Client: What chemical problem does this site pose? The target is the coenzyme Q-binding protein COQ10 START domain-containing protein from a Rhodobiaceae bacterium.

Consultant: Greasy leucines on a loop and a helix lie among glutamates, lysines and small polar groups, so a binder faces both oily and charged surface. Every structure and change in binding discussed here is computed, not measured.

Client: The target sequence is: MINIEKKKHLNFCAKELYKFVADVESYSNFLPWCKSSIIKRNDDSYFIAKLEMEYLLFSGSFDSKVTLFPEENKIHSLGIKGPFNFLETTWIFDEYDHGALVSINLEMDLKNKTLEKLLSSKIEMMIDKAIEYFEKNANSLTYR

The starting design, a 64-residue minibinder with two helices, is: MKEKKKEFFKLFREAYKDLKEMFLNRLENEQKRGKLTKESKERIYKEFQELRKELPEVVKEEVQ

Predicted structure:
């Protein structure tokens, strides 16, 4: 099982970062590896998203159940269809000093355990880049 | 010692097979989208080569 825990301080408002990351339908506009991001079902507290992704050698789609916790600035994502046995991601955006503390927890289980080890650092690098792209996109849309 | 070597080859073969399948699937999807160029093919092949080069060490650590 891959388990990635990441915390990063960003000089941007925590509540606004939460809103940008929760806007999954926009991902294909600014995440280079996301080729399509469609909301398949939208209810009051959760939605089902389909993402088509190309990263390293991966090319395919996955479906996720995304549950929003706006009072906690928290986003929970559970993979329901894709190239994994299990995928769970949690984002938390806490107000911190001069911006936000972004916390990400990712747990993933693949069928091939050796590939899990090989890909773990690559997935962590993708998460680092995702944070950078989210921050860049937030700045370009909010403080132009 | 012999058991560790046998386990190494087993794990490497299984991982390499899956890695190669990912590579071929990536090329096929690029072609279906009409985006497979000489340049993109070389880039994808380089990604495959980089991951393949790392694989022996990952398998060695797993065996140990």
């Amino acid at each position: 099982m891959i388990n990635i825990e990441k915390k990063k301080h960003l000089n941007f408002c925590a509540k606004e970062l939460y809103k940008f990351v929760a806007d999954v339908e926009s991902y294909s506009n600014f995440l280079p590896w996301c080729k399509s991001s469609i909301i398949k079902r939208n209810d009051d507290s959760y939605f089902i998203a389909k993402l088509e992704m190309e990263y390293l050698l991966f090319s395919g789609s996955f479906d996720s159940k995304v549950t929003l916790f706006p009072e906690e600035n928290k986003i929970h994502s559970l993979g329901i269809k894709g190239p994994f046995n299990f995928l769970e991601t949690t984002w938390i955006f806490d107000e911190y000093d001069h911006g936000a503390l972004v916390s990400i927890n990712l747990e993933m289980d693949l069928k091939n355990k050796t590939l899990e080890k090989l890909l773990s650092s690559k997935i962590e690098m993708m998460i680092d880049k995702a944070i950078e792209y989210f921050e860049k996109n937030a700045n370009s849309l909010t403080y132009r | 010692m012999k058991e560790k070597k046998k386990e190494f080859f087993k794990l490497f073969r299984e991982a390499y097979k899956d890695l190669k399948e990912m590579f071929l699937n990536r090329l096929e999807n690029e072609q279906k989208r009409g985006k497979l160029t000489k340049e993109s093919k070389e880039r994808i092949y380089k990604e495959f080569q980089e991951l393949r080069k790392e694989l022996p060490e990952v398998v060695k650590e797993e065996v140990q």

The best design so far is our reference. Binder Glu62, on helix 2, hydrogen-bonds to target Thr114 and rests against it and Lys117. For binding, is Glu62 to Leu an upgrade or a downgrade?

Consultant: A predicted upgrade, and the new reference. Leucine loses the hydrogen bond but keeps both neighbours, and binder Glu61 now meets Lys117. Threonine's methyl and lysine's carbon stem probably suit a nonpolar partner.

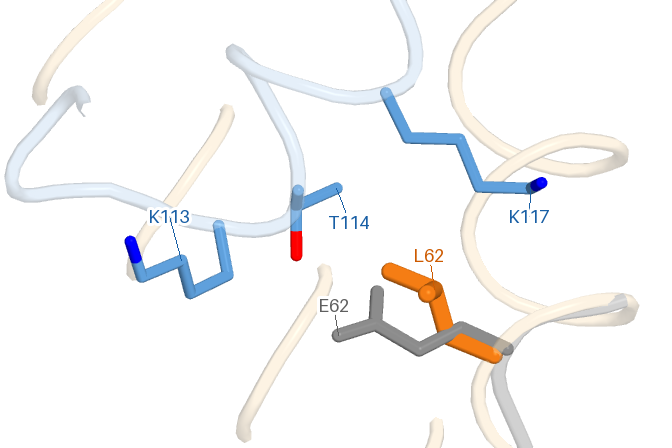
Glu62 to Leu by target Lys113, Thr114 and Lys117, with the old side chain gray, the new one orange and target residues blue. Only one of the repeated predictions is pictured each time, with dashes for its possible hydrogen bonds; the discussion ignores those that don't recur across predictions.

Client: Binder Leu11 grazes target Thr114, Asn25 hydrogen-bonds to the Ser59 backbone, and Glu47 lies against Leu56. Do Leu11 to Lys, Asn25 to Leu and Glu47 to Asp together leave binding intact?

Consultant: No, they badly impair predicted binding. Lys11 finds no steady partner, Leu25 cannot make the hydrogen bond, and Asp47 sits against target Leu56 and Leu57. Charge beside leucines may be costly, but the three effects cannot be separated.

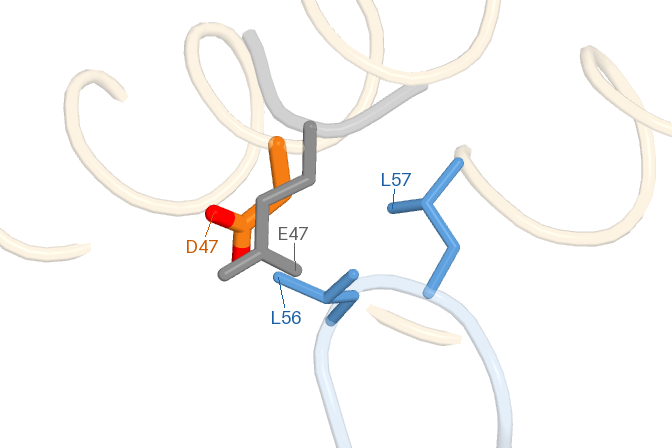
Glu47 to Asp beside target Leu56 and Leu57.

Client: Binder Leu24 and Glu42 have no steady target contact, while Glu47 touches target Leu56. Would Leu24 to Lys, Glu42 to Lys and Glu47 to Ile hurt binding?

Consultant: No, they should help, and this mutant becomes the reference. Ile47 reaches both Leu56 and Leu57, while neither lysine engages the target. A nonpolar cover for those leucines is a plausible reason, though no mutant isolates it.

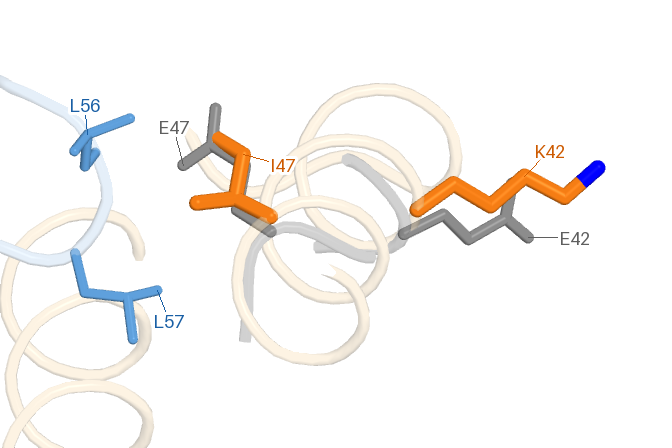
Glu47 to Ile and Glu42 to Lys, with target Leu56 and Leu57.

Client: Binder Lys32, on helix 1, has no regular partner on the target. Is Lys32 to Glu an upgrade?

Consultant: No, more of a sidegrade in the prediction, so the reference stays. Glutamate has no partner either, which probably makes the charge reversal harmless. Binder Asn25 loses its bond to target Ser59 without evident cost.

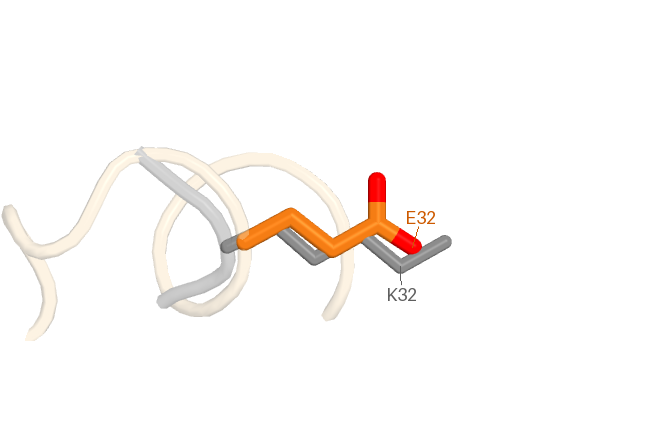
Lys32 to Glu, with no target residue near enough to draw.

Client: Binder Leu62 rests on target Thr114 and Lys117. Tell me what Leu62 to Asp does to affinity.

Consultant: It lowers predicted affinity sharply. Aspartate forms a salt bridge with Lys117 but leaves Thr114, and binder Asp18 loses its bond to target Asn112. An exposed ion pair apparently cannot replace nonpolar packing here.

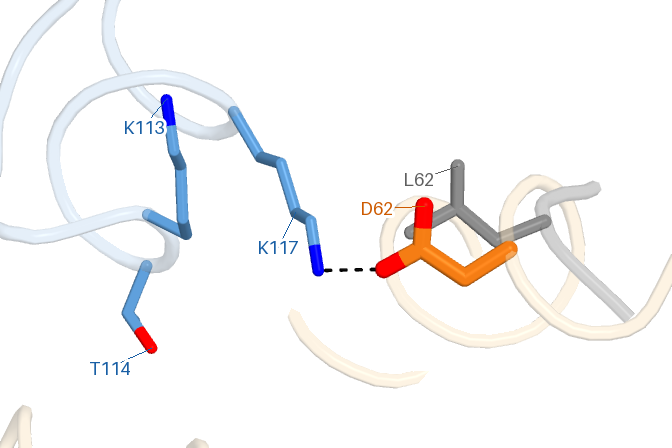
Leu62 to Asp by target Lys113, Thr114 and Lys117.

Client: Binder Phe23 contacts target Leu57, Lys35 in the loop pairs with target Glu54, and Lys38 has no steady contact. Would ordering Phe23 to Lys, Lys35 to Glu and Lys38 to Pro give me a better binder?

Consultant: No, a much worse one by prediction, with no reliable bound structure. Charge beside Leu57, repulsion from Glu54 and a proline in helix 2 are all possible causes.

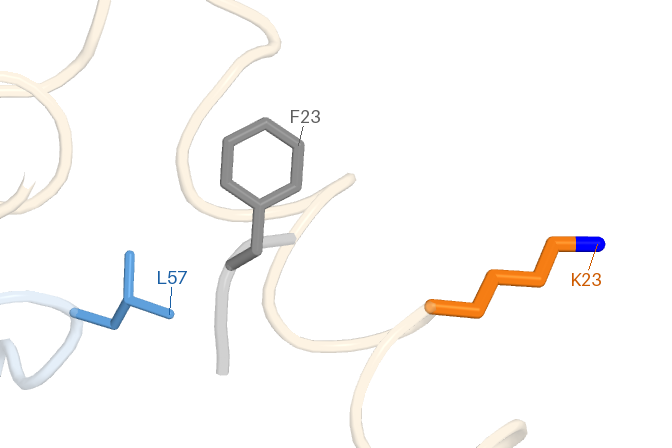
Phe23 to Lys near target Leu57, overlaid on the earlier design's pose.

Client: Take Phe23 to Lys alone, changing only that contact with target Leu57. Upgrade or downgrade?

Consultant: A large predicted downgrade, again without a trustworthy pose. This substitution suffices by itself, probably because burying a charge against leucine means stripping away its water with nothing in return.

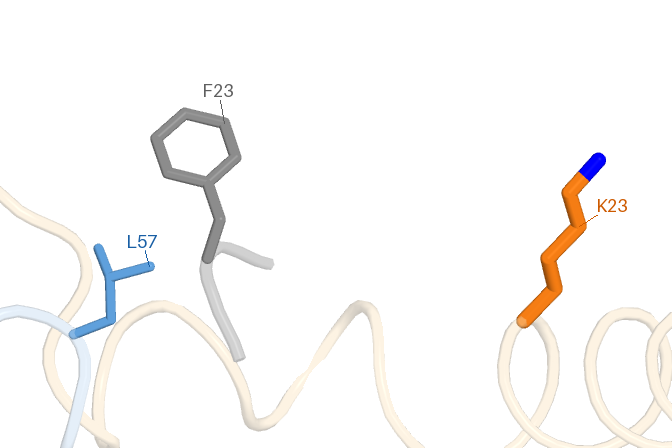
The lone Phe23 to Lys substitution near target Leu57, placed on the earlier design's pose.

Client: Binder Met22 touches target Leu57, Ile47 covers Leu56 and Leu57, and Leu55 brushes Thr114 and Leu118. Do Met22 to Leu, Ile47 to Met and Leu55 to Glu leave binding intact?

Consultant: No, modelled binding suffers severely, and the binder's placement becomes uncertain. Two substitutions reshape the surface around Leu57 and the third brings charge near Leu118. Any could be responsible.

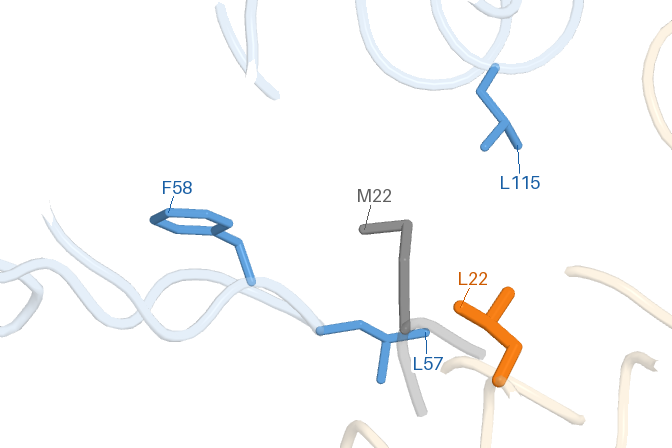
Met22 to Leu with target Leu57, Phe58 and Leu115, overlaid on the earlier design's pose.

Client: Binder Phe9 makes no steady target contact, Asp18 hydrogen-bonds to target Asn112, and Glu61 forms a salt bridge with Lys117. Would Phe9 to Asn, Asp18 to Ile and Glu61 to Lys hurt?

Consultant: Yes, they are predicted to hurt a great deal. Ile18 settles on target Thr114 and Leu115, but both polar links vanish, and binder Val58 leaves Lys117. Those losses may outweigh the new packing, and removing Phe9 could also disturb the binder's fold.

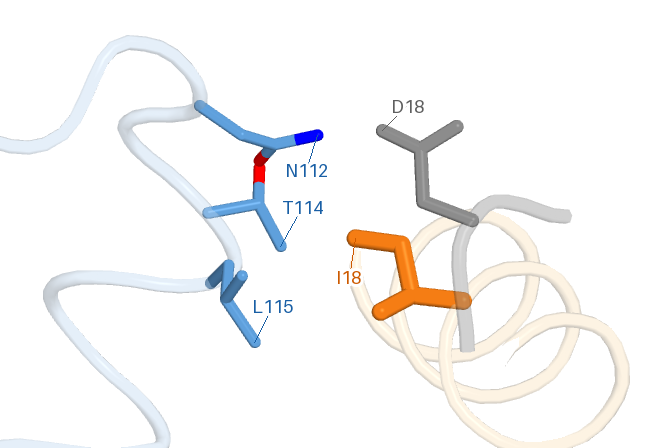
Asp18 to Ile by target Asn112, Thr114 and Leu115.

Client: Binder Glu14 only just reaches target Asn112. Is Glu14 to Asp an upgrade?

Consultant: No, a sideways move in the prediction, and it is not kept. Aspartate has the same charge and the same glancing contact, so length seems unimportant at this edge.

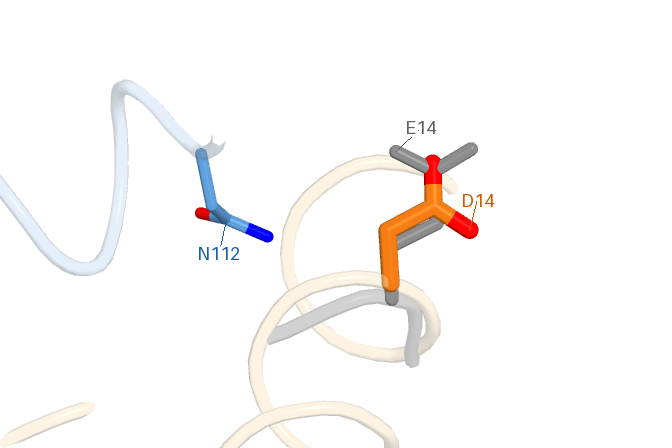
Glu14 to Asp near target Asn112.

Client: Binder Ser40, early in helix 2, has no lasting contact with the target. What does Ser40 to Val do to affinity?

Consultant: It lowers the computed affinity. Valine has no target partner either, so direct contacts don't explain this. Binder Asn25 and Asn29 both lose their bonds to the target's Ser59 backbone, so perhaps valine, a modest helix former, shifts the binder's geometry.

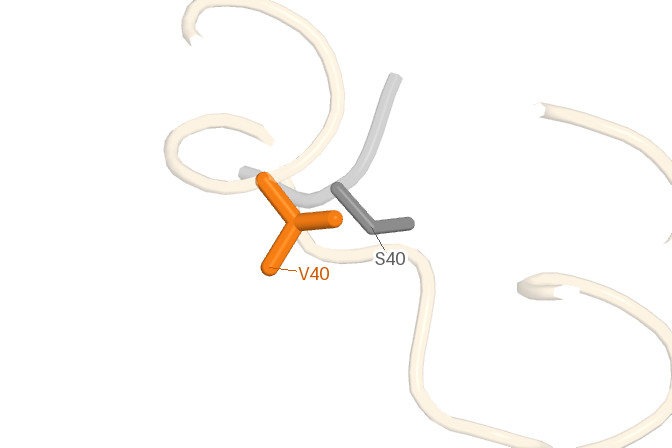
Ser40 to Val, with no target residue close enough to show.

Client: Binder Met22 lies on target Leu57, Arg33 pairs with Glu52 and Glu54, and Leu55 skims Thr114 and Leu118. Would ordering Met22 to Lys, Arg33 to Gln and Leu55 to Phe get me a better binder?

Consultant: No, the prediction is a far worse binder with no dependable pose. The mutant adds charge near Leu57, removes the charge behind two salt bridges and enlarges position 55, so it cannot single out a cause.

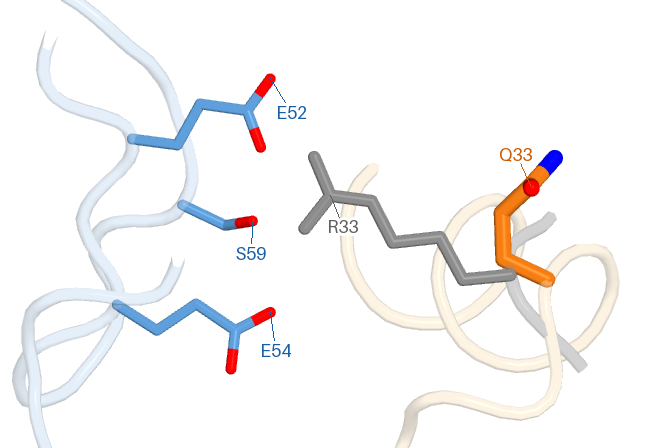
Arg33 to Gln with target Glu52, Glu54 and Ser59, placed on the earlier design's pose.

Client: Binder Leu19, on helix 1, sits against target Leu57. Is Leu19 to Val an upgrade or a downgrade?

Consultant: A steep predicted downgrade. Valine only grazes target Leu57, Thr114 and Leu118, and binder Leu62 comes off Thr114. Being nonpolar is apparently not enough, and this position likely needs leucine's reach.

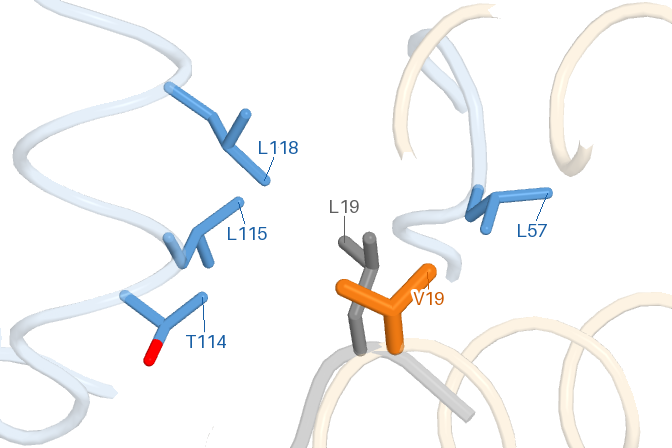
Leu19 to Val among target Leu57, Thr114, Leu115 and Leu118.

Client: Binder Phe23 also leans on target Leu57. Does Phe23 to Val leave binding intact?

Consultant: Yes, essentially untouched in the prediction, and the reference stands. Valine still meets Leu57, while binder Leu19 moves from Leu57 to Leu115. Taken with the lysine result, this suggests position 23 needs nonpolar character but not a ring.

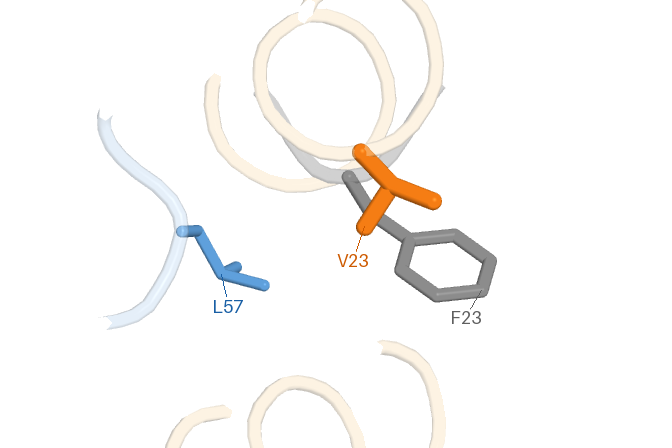
Phe23 to Val beside target Leu57.

Client: Binder Glu28 has no steady partner, Asn29 hydrogen-bonds to target Ser59, including its backbone, and Glu30 sits near the like-charged target Glu54. Would Glu28 to Lys, Asn29 to Ser and Glu30 to Ala hurt?

Consultant: Yes, they are expected to hurt greatly, and no convincing complex emerges. Serine may be too short to replace asparagine's bonds, outweighing any relief of repulsion, but Asn29 is never changed alone.

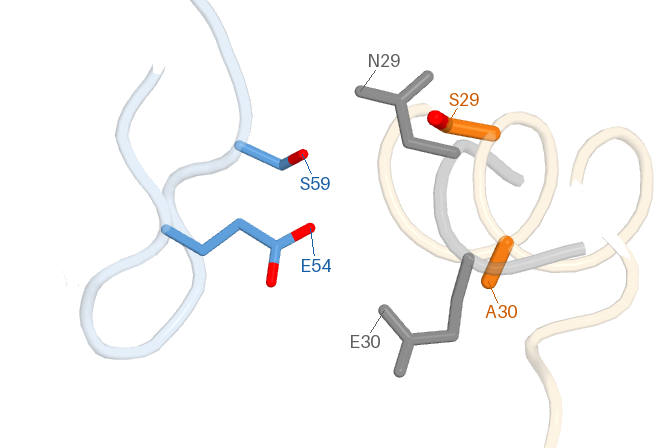
Asn29 to Ser and Glu30 to Ala with target Glu54 and Ser59, overlaid on the earlier design's pose.

Client: Back to binder Leu62, against target Thr114 and Lys117. Is Leu62 to Ser an upgrade?

Consultant: No, a predicted downgrade. Serine hardly reaches Lys117, and binder Glu61 loses its salt bridge there. Leucine fares better than glutamate, aspartate or serine, which suggests this spot rewards nonpolar bulk.

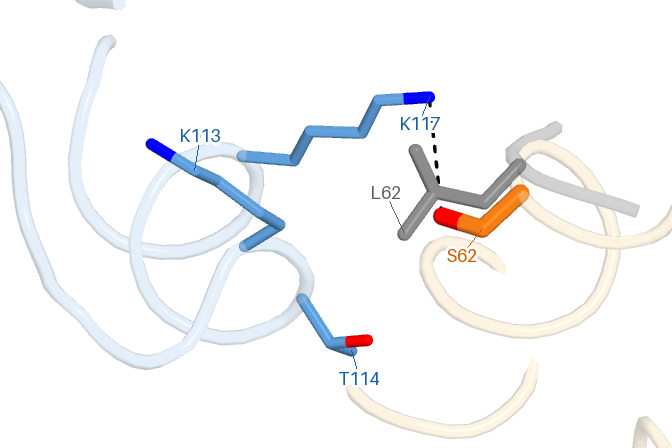
Leu62 to Ser by target Lys113, Thr114 and Lys117.

Client: Binder Leu55, on helix 2, makes only light contact with target Thr114 and Leu118. Tell me what Leu55 to Phe alone does to affinity.

Consultant: It lowers predicted affinity drastically, leaving no credible pose. Such light contacts don't explain that, though the ring may crowd the interface or the binder's own core. This substitution could also account for the loss in the earlier triple mutant containing it.

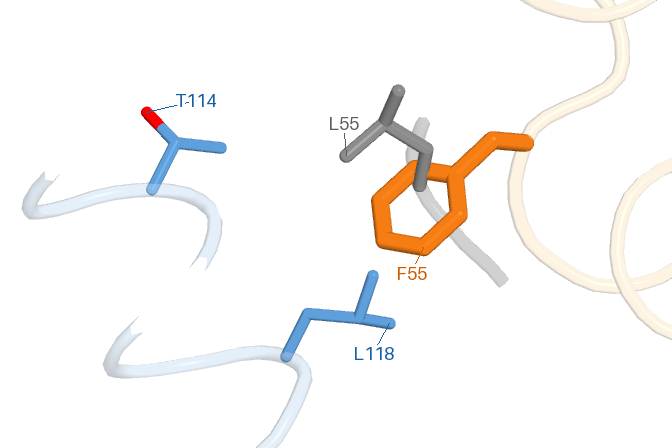
Leu55 to Phe near target Thr114 and Leu118, placed on the earlier design's pose.

Client: Which design comes out best overall?

Consultant: The one carrying Leu24 to Lys, Glu42 to Lys, Glu47 to Ile and Glu62 to Leu. It is predicted to bind far better than the start, with a confidently modelled interface.

Its sequence is: MKEKKKEFFKLFREAYKDLKEMFKNRLENEQKRGKLTKESKKRIYKIFQELRKELPEVVKELVQ

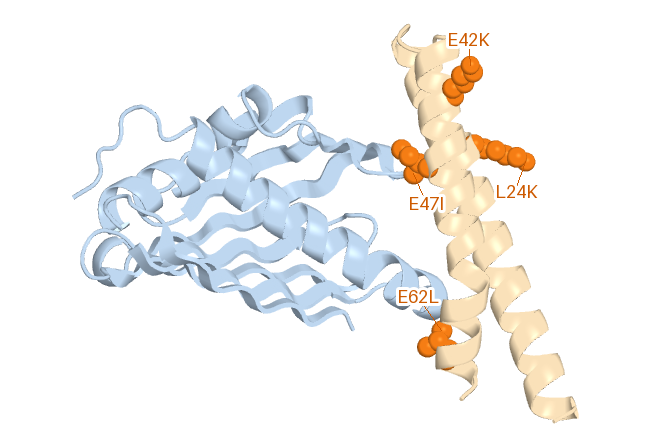
The whole final complex, with the target pale blue, the binder pale orange and side chains that differ from the start as orange spheres.

Client: So what does this target want from a binder?

Consultant: The predictions favor a nonpolar cradle around target Leu57, built from binder Leu19, Met22, Phe23, Ile47, Phe48 and Leu51, with Ile47 also covering Leu56. Position 19 appears to need leucine's length, while 23 accepts valine. On the target's helix, they favor Leu62 against Thr114 and Lys117, alongside binder Ala15, Leu51 and Val58 covering Leu115 and Leu118.

Around that, the best model has polar partners: binder Asp18 for target Asn112, Asn25 and Asn29 for Ser59, Arg26, Arg33 and Lys35 for the Glu52 and Glu54 patch, and binder Glu54 and Glu61 for Lys122 and Lys117 respectively. None is substituted alone, so their individual worth is less certain.

The predictions argue against lysine at 23, short polar residues at 62, and valine at 19 or 40. They also disfavor phenylalanine at 55, a warning that a residue with little target contact is not always free to change.